A binder for this bacterial PIN domain-containing protein faces a mixed surface, where exposed hydrophobic side chains lie among charged residues and backbone groups that can form hydrogen bonds. Covering the greasy parts is generally favorable, but any polar group cut off from water along the way needs a new partner. The starting design is a helical minibinder of 84 residues. All structures and changes in binding described here come from computation, not measurement.

Target sequence: MSYLLDTHVFLWALSNPDRIRSEIRALILNPLYPVFISAISAVEISIKQTLGKLQAPNNLEQEIEKRGFQTLALEYRHGARLRHLPNHHQDPFDRLLLAQALEESLTLITHDKKLTSYSAKVLLT

Starting binder sequence: SLLKDAENEDDAYIALMRKNGFGEQLDKILKVGAEAMKDPAGKVDKSEARKENREISKVLDKQFEAYKKEHGEDKTFEEFAASQ

The two are predicted to dock like this:
């Protein structure tokens, strides 16, 4: 099984792992499970941190490397899939992360219960 | 559940690693995971263990795809693991 972290779960894994459910934290820490961080999360962090709406540590790329996470590039097909998702959710970053997870056959780990209505391949934490 | 499905796939993957001569690498990888659980904030460097697992996973996935081409696309990874 391969996992995609939403932006908040990624930041919690770096700084506040106790906020992640223990069973899901074990998946993220286990080197047998591939864990991906999207370029979408880099965009979200950059925008929201500039706006004062999010705090993130410096050196995110070094933190990704140390944990052995893999980065995912944003491709046109990820954005194109977004057109086929029902518009029940207002956060465009979370919707795009879900679209990417569906396109790449990844299990999305998220703190947002609203995303669980889109697919069985969503883990709520 | 997704958590139970992950556990079942993990058991099949572990069995395949041992049968294919990756047992020592598996033991090292699992040790890093256990150490990381003691320090969840990420002081344990997992990069090398994840890279090694990624390479092993590529080998096993190629074998699984070949198995499905020969035995049917509806075959599961657990069925492949049991056949080896």
């Amino acid at each position: 099984m391969s996992y995609l972290l939403d932006t908040h779960v990624f930041l919690w894994a770096l700084s506040n792992p106790d906020r992640i459910r223990s069973e899901i934290r074990a998946l993220i820490l286990n080197p047998l499970y591939p864990v991906f961080i999207s370029a979408i999360s880099a965009v979200e962090i950059s925008i929201k941190q500039t706006l004062g709406k999010l705090q993130a540590p410096n050196n995110l790329e070094q933190e990704i490397e140390k944990r052995g996470f893999q980065t995912l590039a944003l491709e046109y097909r990820h954005g194109a899939r977004l057109r086929h998702l029902p518009n029940h959710h207002q956060d465009p970053f979370d919707r795009l992360l879900l679209a990417q997870a569906l396109e790449e056959s990844l299990t999305l780990i998220t703190h947002d219960k609203k995303l669980t209505s889109y697919s069985a391949k969503v883990l709520l934490t | 559940s997704l958590l139970k499905d992950a556990e079942n796939e993990d058991d099949a993957y572990i069995a395949l690693m041992r049968k294919n001569g990756f047992g020592e690498q598996l033991d090292k990888i699992l040790k890093v995971g256990a150490e990381a659980m003691k320090d969840p904030a990420g002081k344990v460097d997992k990069s090398e263990a994840r890279k090694e697992n990624r390479e092993i996973s590529k080998v096993l996935d190629k074998q699984f795809e070949a198995y499905k081409k020969e035995h049917g696309e509806d075959k599961t990874f657990e069925e492949f693991a049991a056949s080896q």

Each mutant carries one edit to the binder and is compared with the incumbent, the best design so far.

What does L to M at position 3, in the binder's first helix, do?

Result: The mutant ranks about level with the incumbent, which is still the starting design. Methionine lies against the target's E23, L27 and L123, just as leucine does. Both side chains are hydrophobic and similar in size, and this patch appears indifferent to the choice.

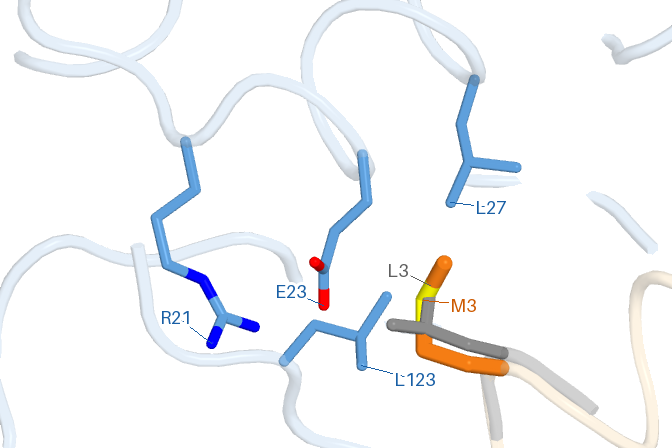
L to M at position 3 near the target's E23, L27 and L123, with the old side chain gray, the new one orange and target residues blue. In every panel, a dashed line is a polar contact in that particular model; some don't hold up in repeat predictions, and the text doesn't count them.

How about A to Q at position 41, in the loop between the second and third helices?

Result: Predicted binding is essentially unchanged. The backbone of the binder's A41 makes a hydrogen bond to the target's R67. Glutamine gives up that bond and rests against the target's P17, so the loss and gain may offset each other.

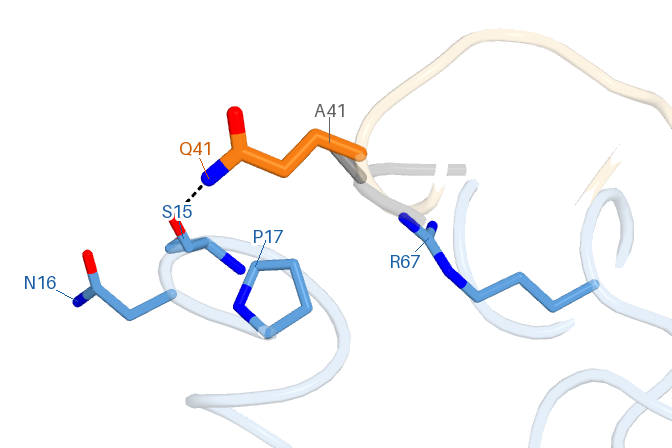
A to Q at position 41, with the target's S15, P17 and R67.

What follows from R to I at position 50, in the third helix?

Result: This edit is predicted to weaken binding. The binder's R50 hydrogen-bonds to the backbone of the target's I28, N30, Y33 and R67, and lies against P31, G68 and F69. Isoleucine keeps only the contacts with P31 and G68. The binder's D45, K46 and S47 also lose contacts with the target's K66, including backbone hydrogen bonds. A short hydrocarbon side chain has no hydrogen-bond donors, so it probably leaves the target's backbone oxygens without their partner.

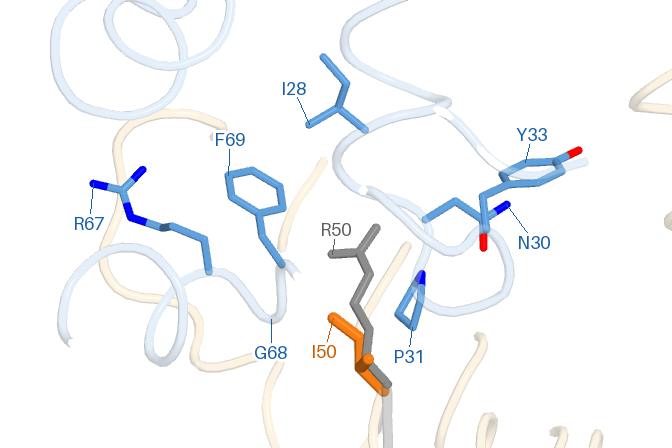
R to I at position 50, with the target's I28, N30, P31, Y33 and R67.

How does L to A at position 3 compare?

Result: It ranks about the same. Alanine is too short to keep leucine's contacts with the target's E23, L27 and L123, and the binder's Y13 also drops its contact with the target's L32. Since trimming the side chain has no clear cost, position 3 seems to contribute little.

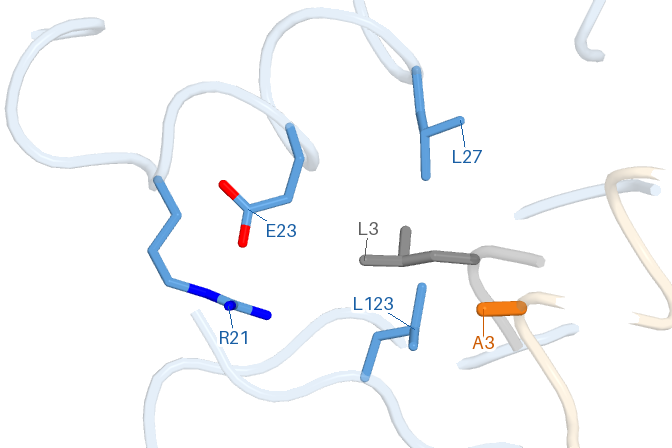
L to A at position 3, with the target's E23, L27 and L123.

What happens with A to R at position 41?

Result: By the model, the mutant is about as likely to bind as the incumbent. The backbone hydrogen bond to the target's R67 goes, while arginine touches the target's P17, hydrogen-bonds to the backbone of S15 and forms a salt bridge with D18. These additions may bring little because water competes for exposed polar groups.

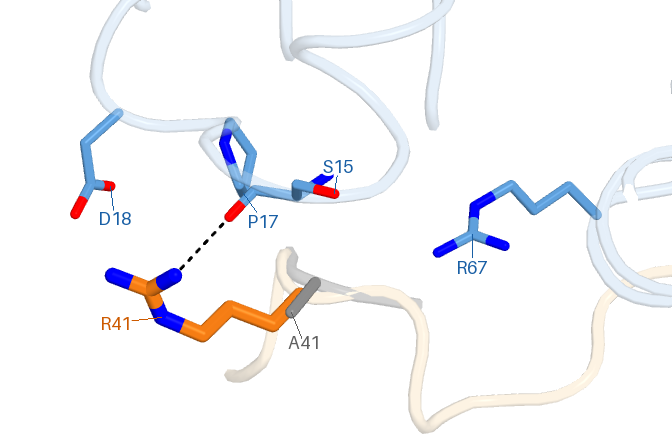
A to R at position 41, with the target's S15, P17, D18 and R67.

And A to E at position 41?

Result: The ranking hardly moves. Like glutamine, glutamate exchanges the backbone bond to the target's R67 for contact with its P17. Neutral, positive and negative side chains all fare alike here, which suggests that charge at this position matters little.

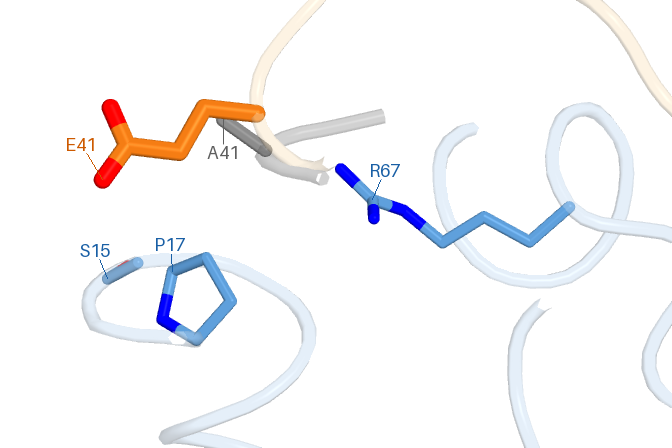
A to E at position 41, with the target's S15, P17 and R67.

What is the effect of A to I at position 36, in the second helix?

Result: The mutant ranks far worse. The binder's A36 sits against the target's L29, and with isoleucine there the model cannot place the binder with confidence. No new contacts can be read, but a likely explanation is that the branched side chain needs more room than the interface allows.

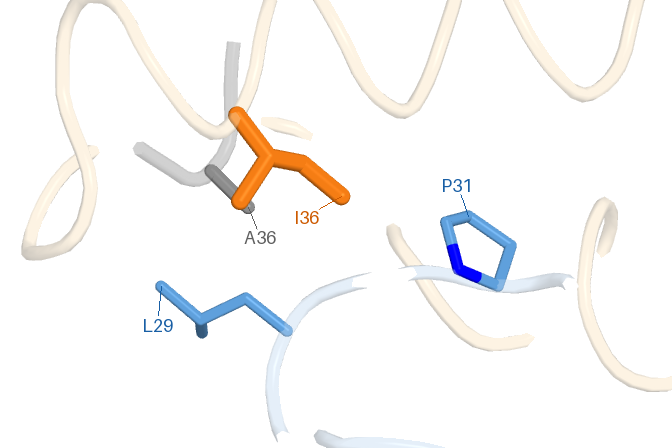
A to I at position 36, with the target's L29 and P31.

How does A to W at position 49, in the third helix, fare?

Result: By the model, it is much less likely to bind. The methyl group of the binder's A49 meets the target's P31, whereas the tryptophan mutant has no reliable bound arrangement. The large ring system may hold the helix away from the target, although a single substitution cannot establish the size limit.

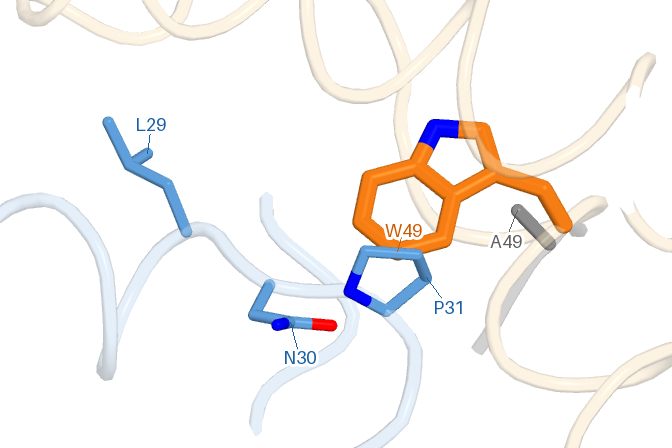
A to W at position 49, with the target's L29, N30 and P31.

What about A to L at position 36?

Result: The edit is predicted to weaken binding greatly. Alanine's fit against the target's L29 again gives way to an uncertain complex. Leucine branches farther from the backbone than isoleucine and generally suits helices well, so bulk is a more plausible cause than branching pattern.

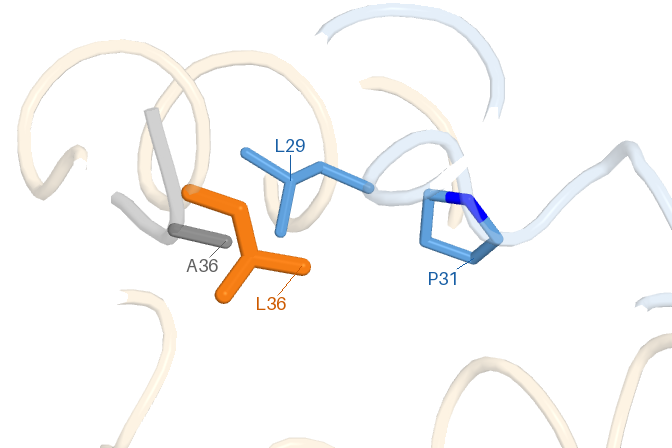
A to L at position 36, with the target's L29 and P31.

What does S to A at position 47, early in the third helix, change?

Result: The mutant ranks on a par with the incumbent. The binder's S47 touches the target's K66 and shares a backbone hydrogen bond with it, while alanine only grazes the target's E65 to G68. The binder's D45 contact and K46 backbone bond with that lysine also disappear. Meanwhile, binder M37 reaches target R25, binder N53 meets target P31, and binder R54 bonds to the backbone of target G68. The interface seems able to compensate for a looser hold on the target's K66.

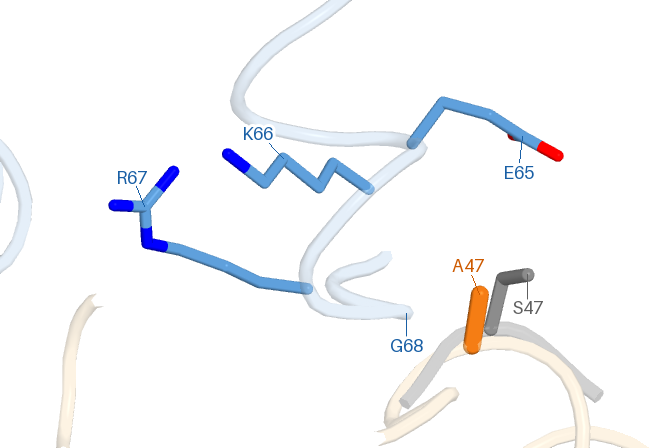
S to A at position 47, with the target's E65, K66, R67 and G68.

Where does A to S at position 36 leave the design?

Result: Predicted binding holds steady. Serine keeps alanine's contact with the target's L29. A small polar residue is tolerated where larger hydrophobic ones are not, supporting the inference that size governs this position.

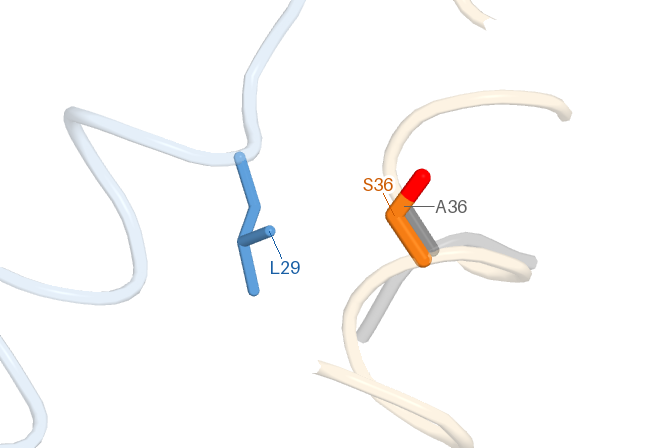
A to S at position 36, with the target's L29.

What comes of R to L at position 50?

Result: The mutant ranks worse. Leucine touches the target's P31 and G68 but loses arginine's hydrogen bonds and its contact with F69. Binder M37 gains target R25, while the binder's L3, D45 and K46 lose the target's E23, K66 and L29, respectively. Both isoleucine and leucine forfeit arginine's bonds to the target backbone, making that the likeliest shared cause.

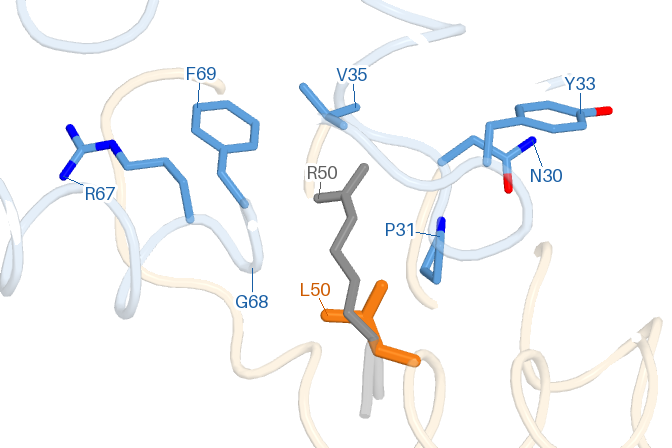
R to L at position 50, with the target's N30, P31, Y33, R67 and F69.

How does K to L at position 46, near the start of the third helix, turn out?

Result: This edit is predicted to strengthen binding, and the mutant becomes the incumbent. Like lysine, leucine lies against the target's L29 and R67 and shares a backbone hydrogen bond with K66. Elsewhere, binder V32 loses contact with target P31, so the contacts alone do not explain the gain. Leucine may provide a better hydrophobic partner for the target's L29 while removing a positive charge near its K66 and R67.

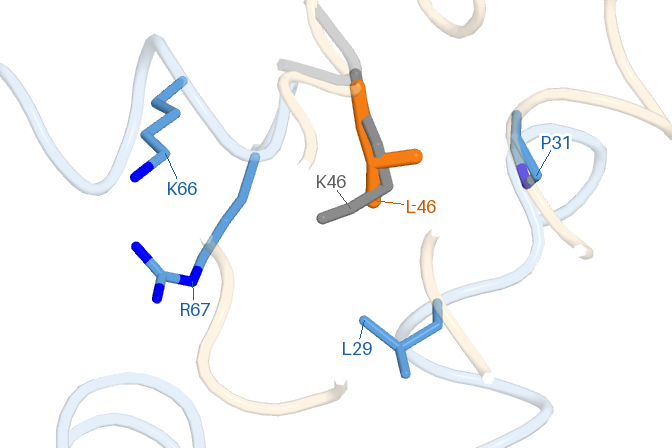
K to L at position 46, with the target's L29, K66 and R67.

With L46 in place, what does M to L at position 37, in the second helix, do?

Result: It ranks about level with the new incumbent and is not kept. Leucine covers the target's A26 and L29 as methionine does, although the backbone hydrogen bond from binder A6 to target Y33 is lost. Either hydrophobic side chain appears to suit this patch.

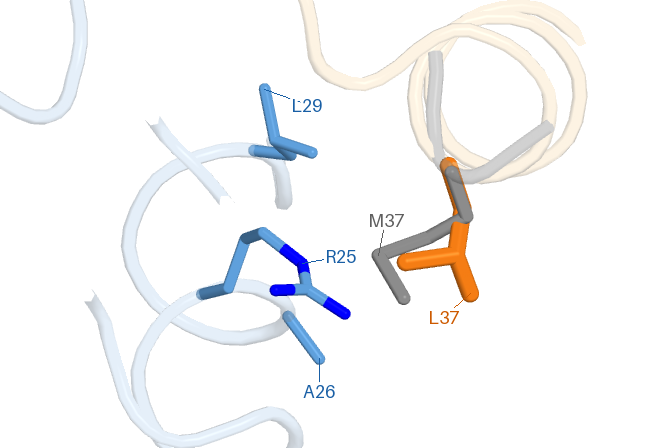
M to L at position 37, with the target's R25, A26 and L29.

What about L to F at position 2, in the first helix?

Result: The mutant is neither clearly more nor less likely to bind, by the model. The binder's L2 touches the target's K121 and L123, whereas phenylalanine keeps L123 and reaches M1, Y3 and T107. In exchange, binder L3 leaves target L123, and the binder's A6 and E9 lose hydrogen bonds to the target's Y33 and M1, respectively. The ring's wider reach may be offset by disturbing its neighbors.

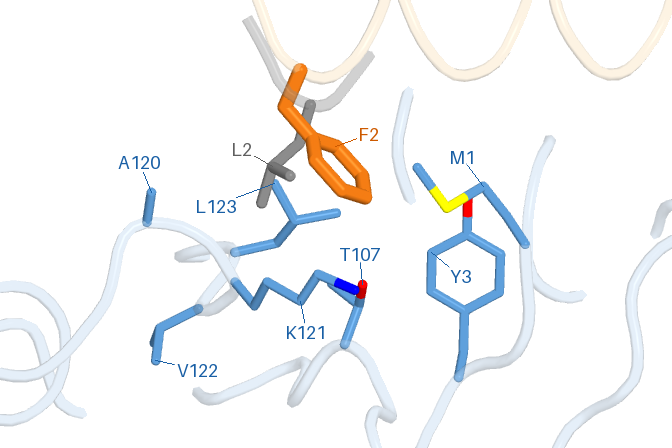
L to F at position 2, with the target's M1, Y3, T107, K121 and L123.

What happens with D to L at position 10, in the first helix?

Result: The mutant ranks better and becomes the incumbent. Aspartate hydrogen-bonds to the target's Y33 in the starting design but merely touches it in the L46 design. Leucine contacts both Y33 and L32 of the target. The binder's M17 also joins in around the target's L32, and binder E9 gains packing against target M1. Binder S47 shifts its packing from target K66 to E65, binder L3 leaves target L27, and binder N53 loses its hydrogen bond to the target's L32 backbone. The benefit plausibly comes from replacing a charge with a side chain that helps bury the target's leucine.

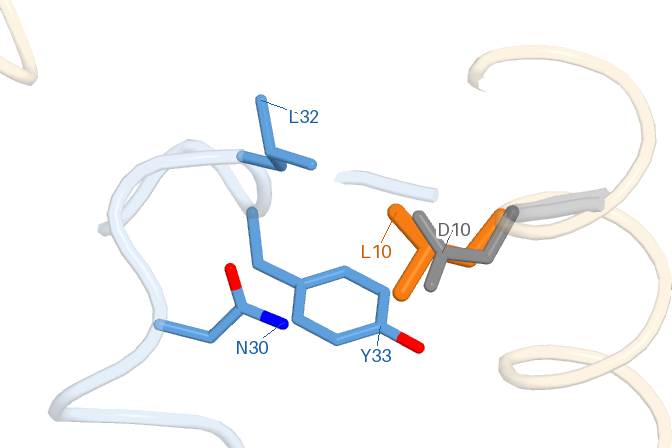
D to L at position 10, with the target's N30, L32 and Y33.

The best design overall carries K to L at position 46 and D to L at position 10. It ranks far better than the starting design, and its interface is predicted with confidence.

Final binder sequence: SLLKDAENELDAYIALMRKNGFGEQLDKILKVGAEAMKDPAGKVDLSEARKENREISKVLDKQFEAYKKEHGEDKTFEEFAASQ

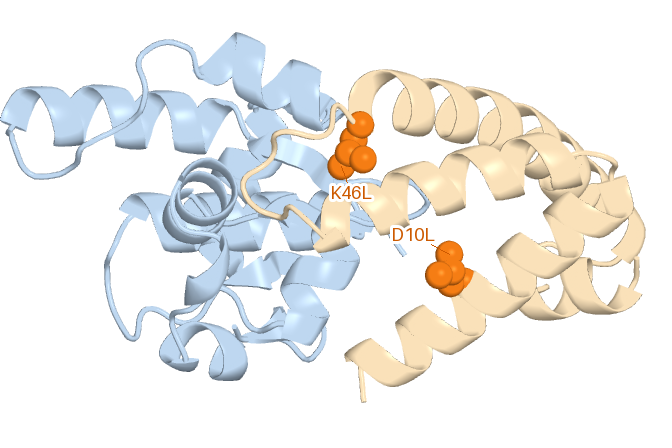
The final complex, with the target pale blue, the binder pale orange and the side chains changed from the start as orange spheres.

The predictions favor hydrophobic cover for the target's L29, P31, L32 and Y33. Leucine is preferred to the original charged residues at binder positions 10 and 46, and either methionine or leucine serves at 37. The binder's Y13, I14, M17, L26, I29 and L30 also surround the target's L32, though they are untested by edits.

Beside this hydrophobic cover, the predictions favor keeping arginine at binder position 50 to hydrogen-bond with the target's backbone. They also favor small residues where the chains come close, with alanine or serine at binder position 36 and alanine at 49. Binder positions 2, 3, 41 and 47 accept the substitutions tried without a clear gain, even when new contacts form. The edits to avoid, by the model, are those that add bulk at 36 or 49 or replace R50 with an aliphatic side chain.